Swapping side chains on a minibinder for a Phaeodactylibacter protein

The target is a helix-turn-helix domain-containing protein from Phaeodactylibacter.

Target sequence: MYIGKNIRYLRKKQGHKQNWLAEQLGKSNGLVGEYERDKKTPPVDVLLKICGIYEVSLDELVISDLEAESYKSVQEEGEASESPGVYKNDELLNKMLAVKVLELIEILKREAPEEYEKNHLHIFVDTIKETFGIK

Starting minibinder: NSFSDLKGLSDDELFEALVKALVLVIRYLLGIDDPDEIRELEEAMAEIERKRPSMTAEELDRAIDKILFHFGGGPDFMRRLRERLRQ

The predicted pose of the binder on its target:
Amino acid sequence: MYIGKNIRYLRKKQGHKQNWLAEQLGKSNGLVGEYERDKKTPPVDVLLKICGIYEVSLDELVISDLEAESYKSVQEEGEASESPGVYKNDELLNKMLAVKVLELIEILKREAPEEYEKNHLHIFVDTIKETFGIK
Amino acid sequence: NSFSDLKGLSDDELFEALVKALVLVIRYLLGIDDPDEIRELEEAMAEIERKRPSMTAEELDRAIDKILFHFGGGPDFMRRLRERLRQ
Repeated sequence: MYIGKNIRYLRKKQGHKQNWLAEQLGKSNGLVGEYERDKKTPPVDVLLKICGIYEVSLDELVISDLEAESYKSVQEEGEASESPGVYKNDELLNKMLAVKVLELIEILKREAPEEYEKNHLHIFVDTIKETFGIK
Repeated sequence: NSFSDLKGLSDDELFEALVKALVLVIRYLLGIDDPDEIRELEEAMAEIERKRPSMTAEELDRAIDKILFHFGGGPDFMRRLRERLRQ
């Protein structure tokens, strides 16, 4: 688990001090330091507040080493072992990505309707919805 | 209108097309026009494509959120975005 390391990494990345984060959490300044050194584990409600402040998932905050992941973009090697018969995972990835694209296009339509119309995104939205069975 | 022809594509080809669409939409939404930033965004997406064979849907969702956070300028943008999408 990487909770303390990740809290410290996220806080430093944003330029936040420990006392600033303690204030956002409603906690004493010493307590944040104890979280960062893994001397205490934050309760779930505190973890969720940290996730909200730094826009990470709970799984990322607890399980992923976020500092190490920031370095992976430089030396990623494809060492993927595909399980036979995992065809549904590819479909799930494509559907999730399609939903994400549609969500962002909806915001783009509101924020930049000229770009939406100029690029004919209505047609693309309809194509994605038909392809993946999305309402 | 390179995004209008998804029929007949394999799952790999669909993923690639959707990643290209995602890059385009992120660039428009966040106003990314600087060539160095465009290259950085494209490199982040290439990393996602390389990880695809071992990636879960949850990991992909988190990876995209991290990219939006990095280029979108902070937690307030992401919170508002999520609130809008749930309406």

All structures here, and all verdicts on whether binding rises, falls or holds, are computed rather than measured.

The first variant is L6F+L18F+L29K. The binder's Leu6 touches target Thr127 and Ile128, its Leu18 nestles among target Asn94, Leu97, Ala98 and Phe132, and its Leu29 meets target Ile107 and Leu108. Predicted affinity decreases sharply, and no reliable complex emerges. A ring may crowd position 18, or lysine may sit poorly on a greasy surface, but the swaps cannot be judged separately.

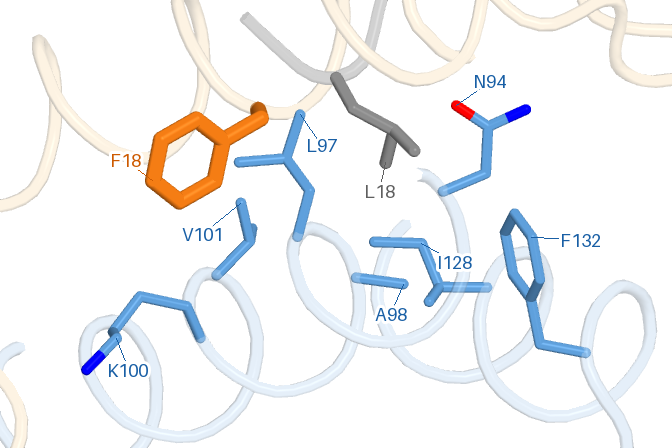
L18F near target Asn94, Leu97, Ala98 and Phe132, with the old side chain gray, the new one orange and target residues blue. Only one of the repeated predictions is pictured each time, with dashes for its possible hydrogen bonds; a bond that most other predictions lack is treated as absent in the text.

E47R+R79H changes binder residues in helices 2 and 4 that have no lasting target contact. Predicted binding is unchanged. Neither replacement engages the target, which probably explains why even a charge reversal is tolerated.

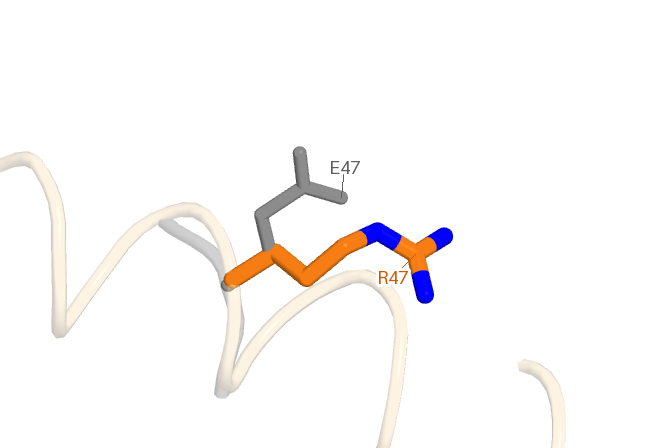
E47R, with no target residue close enough to draw.

F15R+L18V+M78A alters binder Phe15, which rests on target Leu97, along with Leu18 and the unengaged Met78. It comes out far behind in the prediction, without a trustworthy pose. Adding charge at 15 and shrinking 18 plausibly dismantles the hydrophobic cover that helix 1 gives target Leu97.

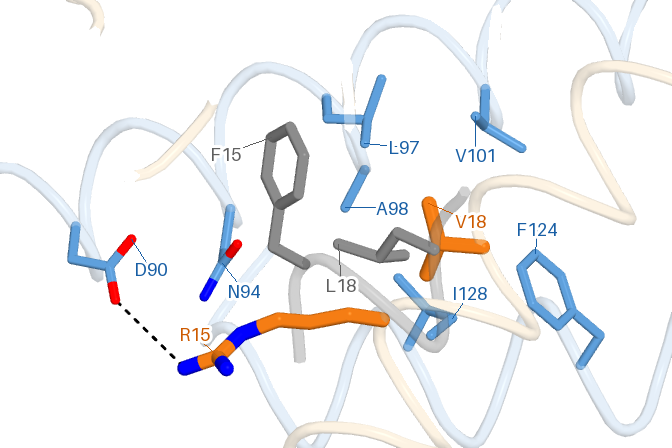
L18V and F15R near target Asn94, Leu97 and Ala98.

In F3Y+D61E, binder Phe3 starts against target Phe124, while binder Asp61 touches target Met96 and forms a salt bridge with target Lys100. The pair is predicted to be harmless, though no improvement. Tyrosine preserves the aromatic contact. Glutamate keeps Met96 but loses the bridge, perhaps cheaply because binder Asp65 also pairs with that lysine.

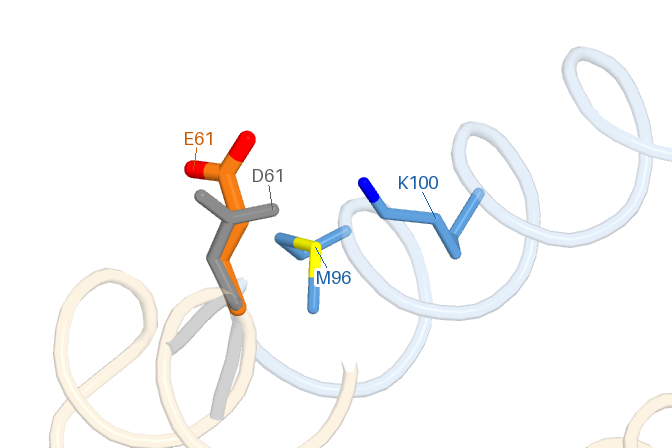
D61E beside target Met96 and Lys100.

E47Y+F69V replaces two binder residues with no steady partner on the target. The prediction puts it level with the running best, still the starting design. The binder settles a little differently, but neither new side chain finds a lasting contact.

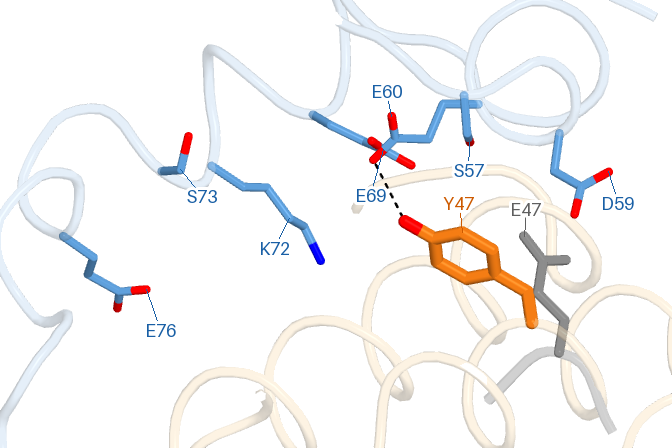
E47Y with target Asp59, Glu60 and Glu69 among the surrounding residues.

L22M+L81T changes binder Leu22, which contacts target Val101, and binder Leu81, which only grazes target Ile107. Predicted affinity holds steady. The longer, flexible methionine reaches target Lys100 and Leu104 as well as Val101, while threonine makes no stable contact. Position 22 seems to accept either hydrophobic shape.

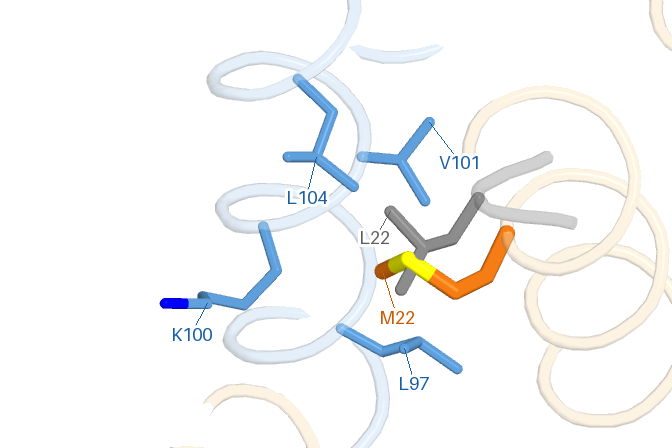
L22M among target Leu97, Lys100, Val101 and Leu104.

A21K+L85Y enlarges binder Ala21, next to target Phe124, and binder Leu85, which has no regular partner. Predicted binding stays about the same. Lysine still touches Phe124, presumably through its hydrocarbon stem, and tyrosine reaches target Ala112, a small contact with no evident payoff.

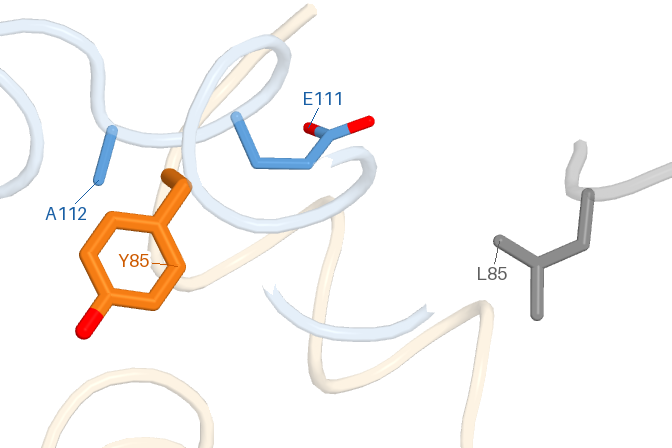
L85Y near target Glu111 and Ala112.

V19A+R52Y+M78L involves binder Val19, which brushes target Leu97, binder Arg52, salt-bridged to target Asp90, and the unengaged Met78. It comes out neither ahead nor behind in the prediction. Tyrosine lies against target Asp90 and Leu93 and hydrogen-bonds to target Asn94, which may compensate for the lost bridge. The other two positions remain marginal.

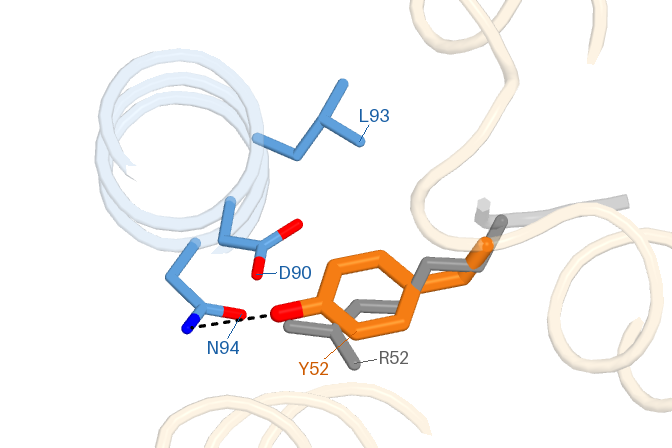
R52Y beside target Asp90, Leu93 and Asn94.

L60I+L85R swaps binder Leu60, in contact with target Leu93 and Met96, and revisits Leu85. Predicted affinity shows no real change. Isoleucine keeps only Leu93, but binder Arg52 and Ala57 now touch that leucine too, possibly offsetting the loss. The new arginine merely skims target Glu111.

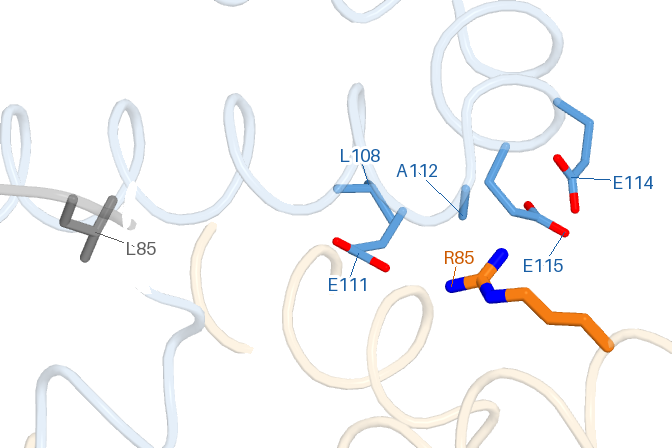
L85R near target Glu111, Glu114 and Glu115.

A21K+R84Q again replaces the binder alanine beside target Phe124, together with binder Arg84, which has no steady contact. These swaps are predicted to be neutral. Lysine keeps Phe124, while glutamine touches target Ile107 and hydrogen-bonds to target Glu111. A bond at the rim may add little because water competes for the same groups.

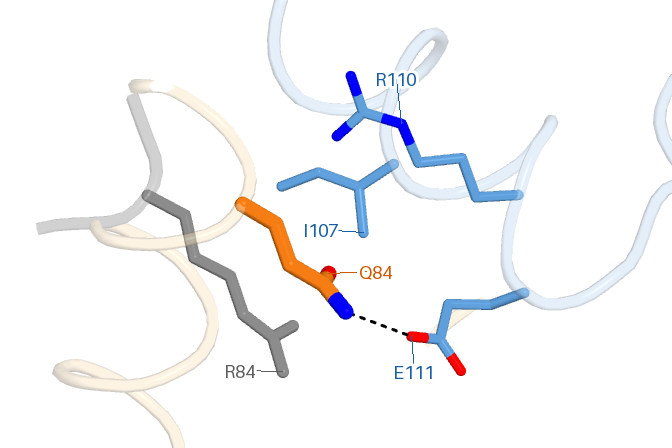
R84Q near target Ile107, Arg110 and Glu111.

D11R+E58K reverses two binder charges. Asp11 sits against the similarly charged target Asp90 and has a backbone hydrogen bond to target Asn94, whereas Glu58 has no partner. Predicted binding is unchanged. Arginine retains both contacts and removes the like-charge pairing but forms no salt bridge, suggesting that the repulsion costs little.

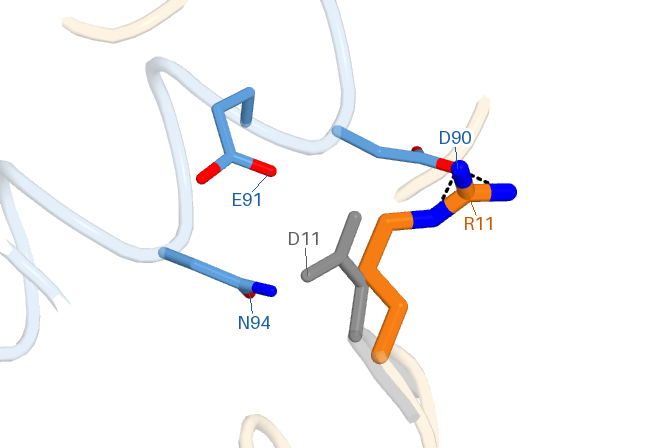
D11R near target Asp90, Glu91 and Asn94.

L29R+E58D+L85E changes the binder leucine that covers target Ile107 and Leu108, plus two residues without stable contacts. Predicted affinity decreases. Arg29 abandons those hydrophobic partners for a salt bridge with target Glu111, and the binder's new Glu85 lands near target Glu103, a like charge. Either could hurt, though both variants with a positive charge at 29 fall behind, hinting that a nonpolar side chain suits it better.

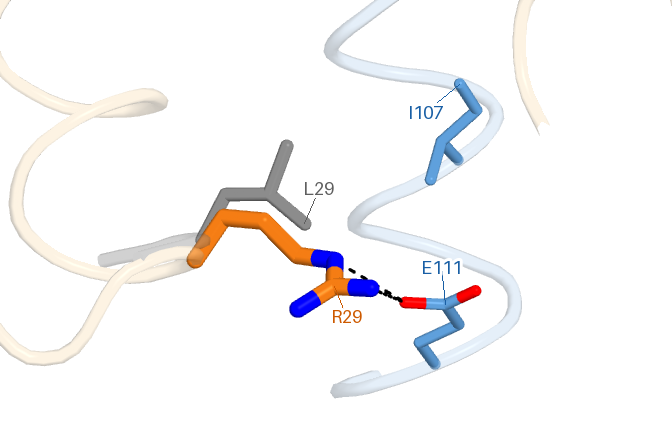
L29R beside target Ile107 and Glu111.

D11N+R50K neutralizes the binder aspartate beside target Asp90 and makes a conservative swap at the unengaged Arg50. The prediction is essentially a tie. Asparagine keeps the Asp90 contact and the backbone bond to target Asn94. That bond survives with aspartate, arginine or asparagine, so the side chain at 11 probably matters little.

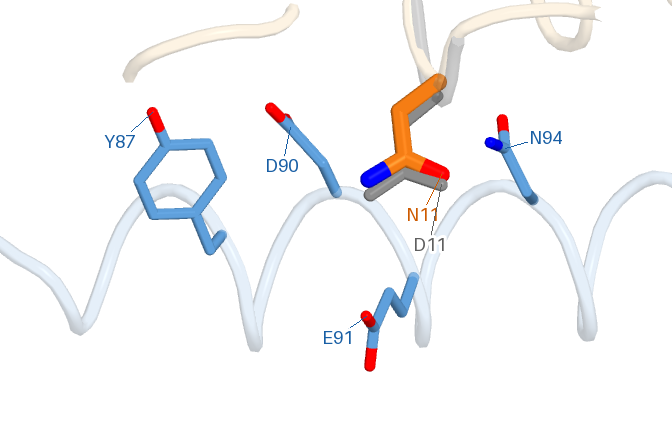
D11N near target Tyr87, Asp90, Glu91 and Asn94.

V25L+P53D changes binder Val25, which rests on target Leu104 and Ile105, and binder Pro53, which has no lasting contact. Predicted binding is improved, and this variant becomes the running best. Leucine keeps both partners and extends to target Val101. As the pose shifts, binder Tyr28 trades target Asn119 for Glu115. Fuller hydrophobic packing at 25 is the likelier reason for the gain, since the binder's new Asp53 sits near the like-charged target Asp90, but neither swap is tested alone.

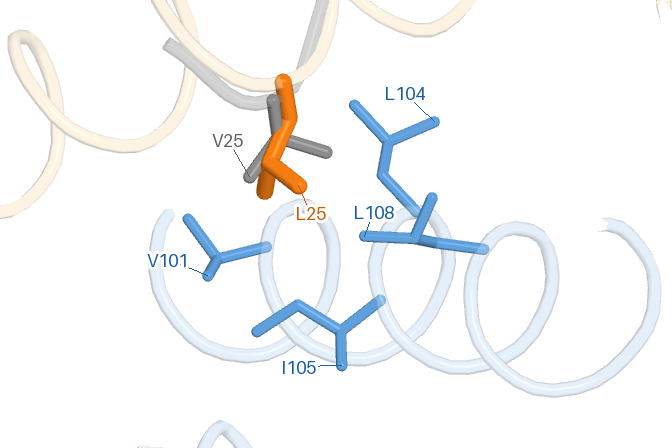
V25L among target Val101, Leu104, Ile105 and Leu108.

Built on that design, E16S+I26D+K51R alters binder Ile26, which lightly touches target Leu104, and two residues with no regular contacts. The combination is predicted to be very harmful, and no dependable pose results. Asp26 is the natural suspect: a charge amid the hydrophobic residues of helix 1 could disrupt the interface or the binder's own fold.

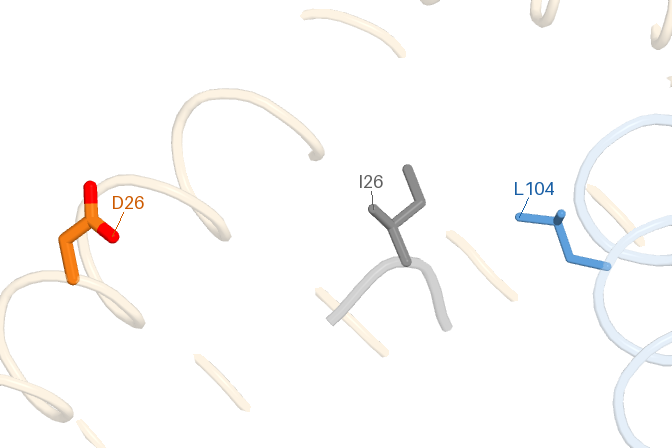
I26D near target Leu104.

L6F+F15Y+E49V changes binder Leu6, now against target Phe124 and Thr127, binder Phe15 on target Leu97, and the unengaged Glu49. Predicted binding is reduced. Yet the phenylalanine at 6 touches target Phe124, Ile128, Thr131 and Phe132, and tyrosine keeps Leu97, so the contacts do not explain the drop. Both variants containing L6F fall behind, but both also alter helix 1.

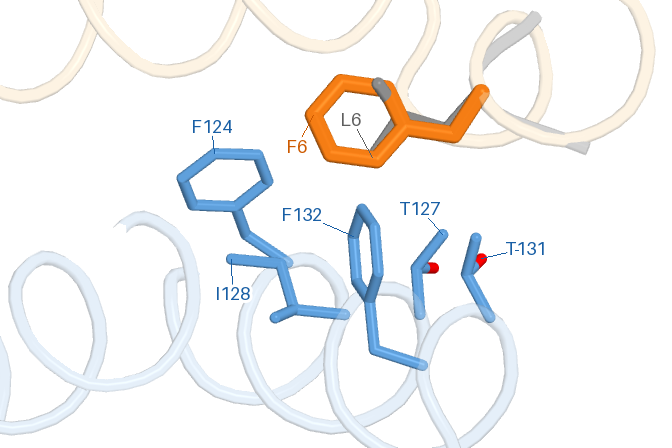
L6F among target Phe124, Thr127, Ile128, Thr131 and Phe132.

Y28I+D61E+F69Y replaces binder Tyr28, against target Leu108 and Glu115, binder Asp61, by target Met96 and Lys100, and binder Phe69, which has no steady partner. It comes out ahead in the prediction and becomes the running best. Ile28 and Glu61 keep their predecessors' partners, this time including the salt bridge, and Tyr69 stays unengaged. The pose shifts, bringing binder Phe3 onto target Asn119 and Leu121 and binder Leu81 onto target Glu111. The smaller isoleucine may permit this reseating, and D61E brought no gain in its earlier pairing, but no single swap can be credited.

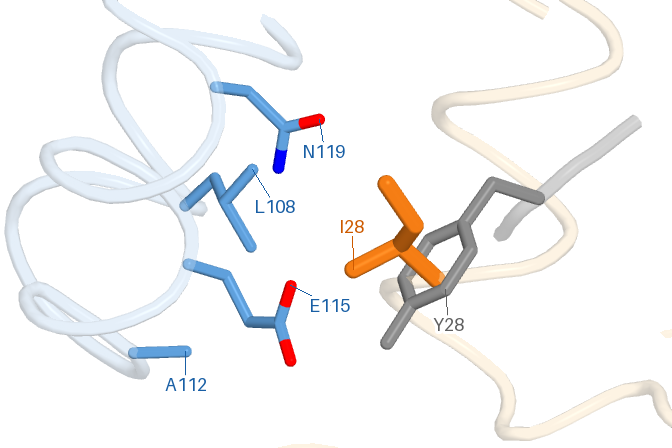
Y28I near target Leu108, Ala112, Glu115 and Asn119.

The best design overall carries V25L+Y28I+P53D+D61E+F69Y. It comes out far ahead of the start in the prediction, with a confidently modelled interface.

Final minibinder: NSFSDLKGLSDDELFEALVKALVLLIRILLGIDDPDEIRELEEAMAEIERKRDSMTAEELERAIDKILYHFGGGPDFMRRLRERLRQ

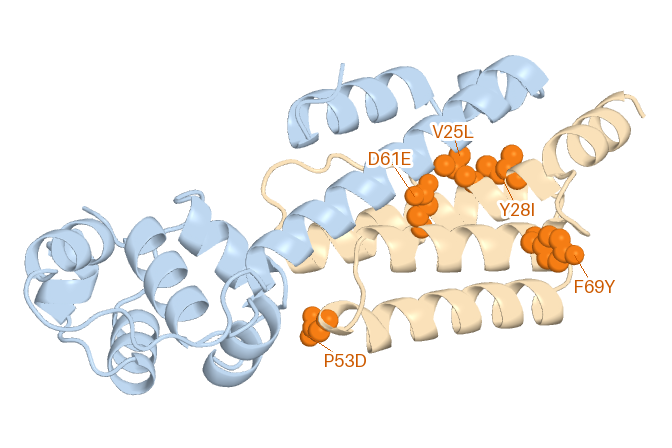
The final complex, with the target pale blue, the binder pale orange and the changed side chains as orange spheres.

The predictions favor a binder that lays a nonpolar stripe along the target's Leu97, Val101, Leu104, Ile105 and Leu108. Helix 1 supplies it, with phenylalanine at 15, leucine at 18, leucine or methionine at 22, leucine at 25, isoleucine at 28 and leucine at 29. Beside it, the binder's aromatic residue at 3 and leucine at 6 cover the target's Phe124 patch, and an aliphatic residue at 60 meets target Leu93. Acidic binder residues at 61 and 65 complement target Lys100, while binder position 52 can meet target Asp90 with arginine or tyrosine.

The predictions discourage charges at binder positions 15, 26 and 29, resizing Leu18, and phenylalanine at 6, although each warning comes from swaps made in combination. Extra rim contacts and charge relief near target Asp90 bring no clear predicted gain. What this target appears to want most is a well-fitted hydrophobic face, with charges kept to its edges.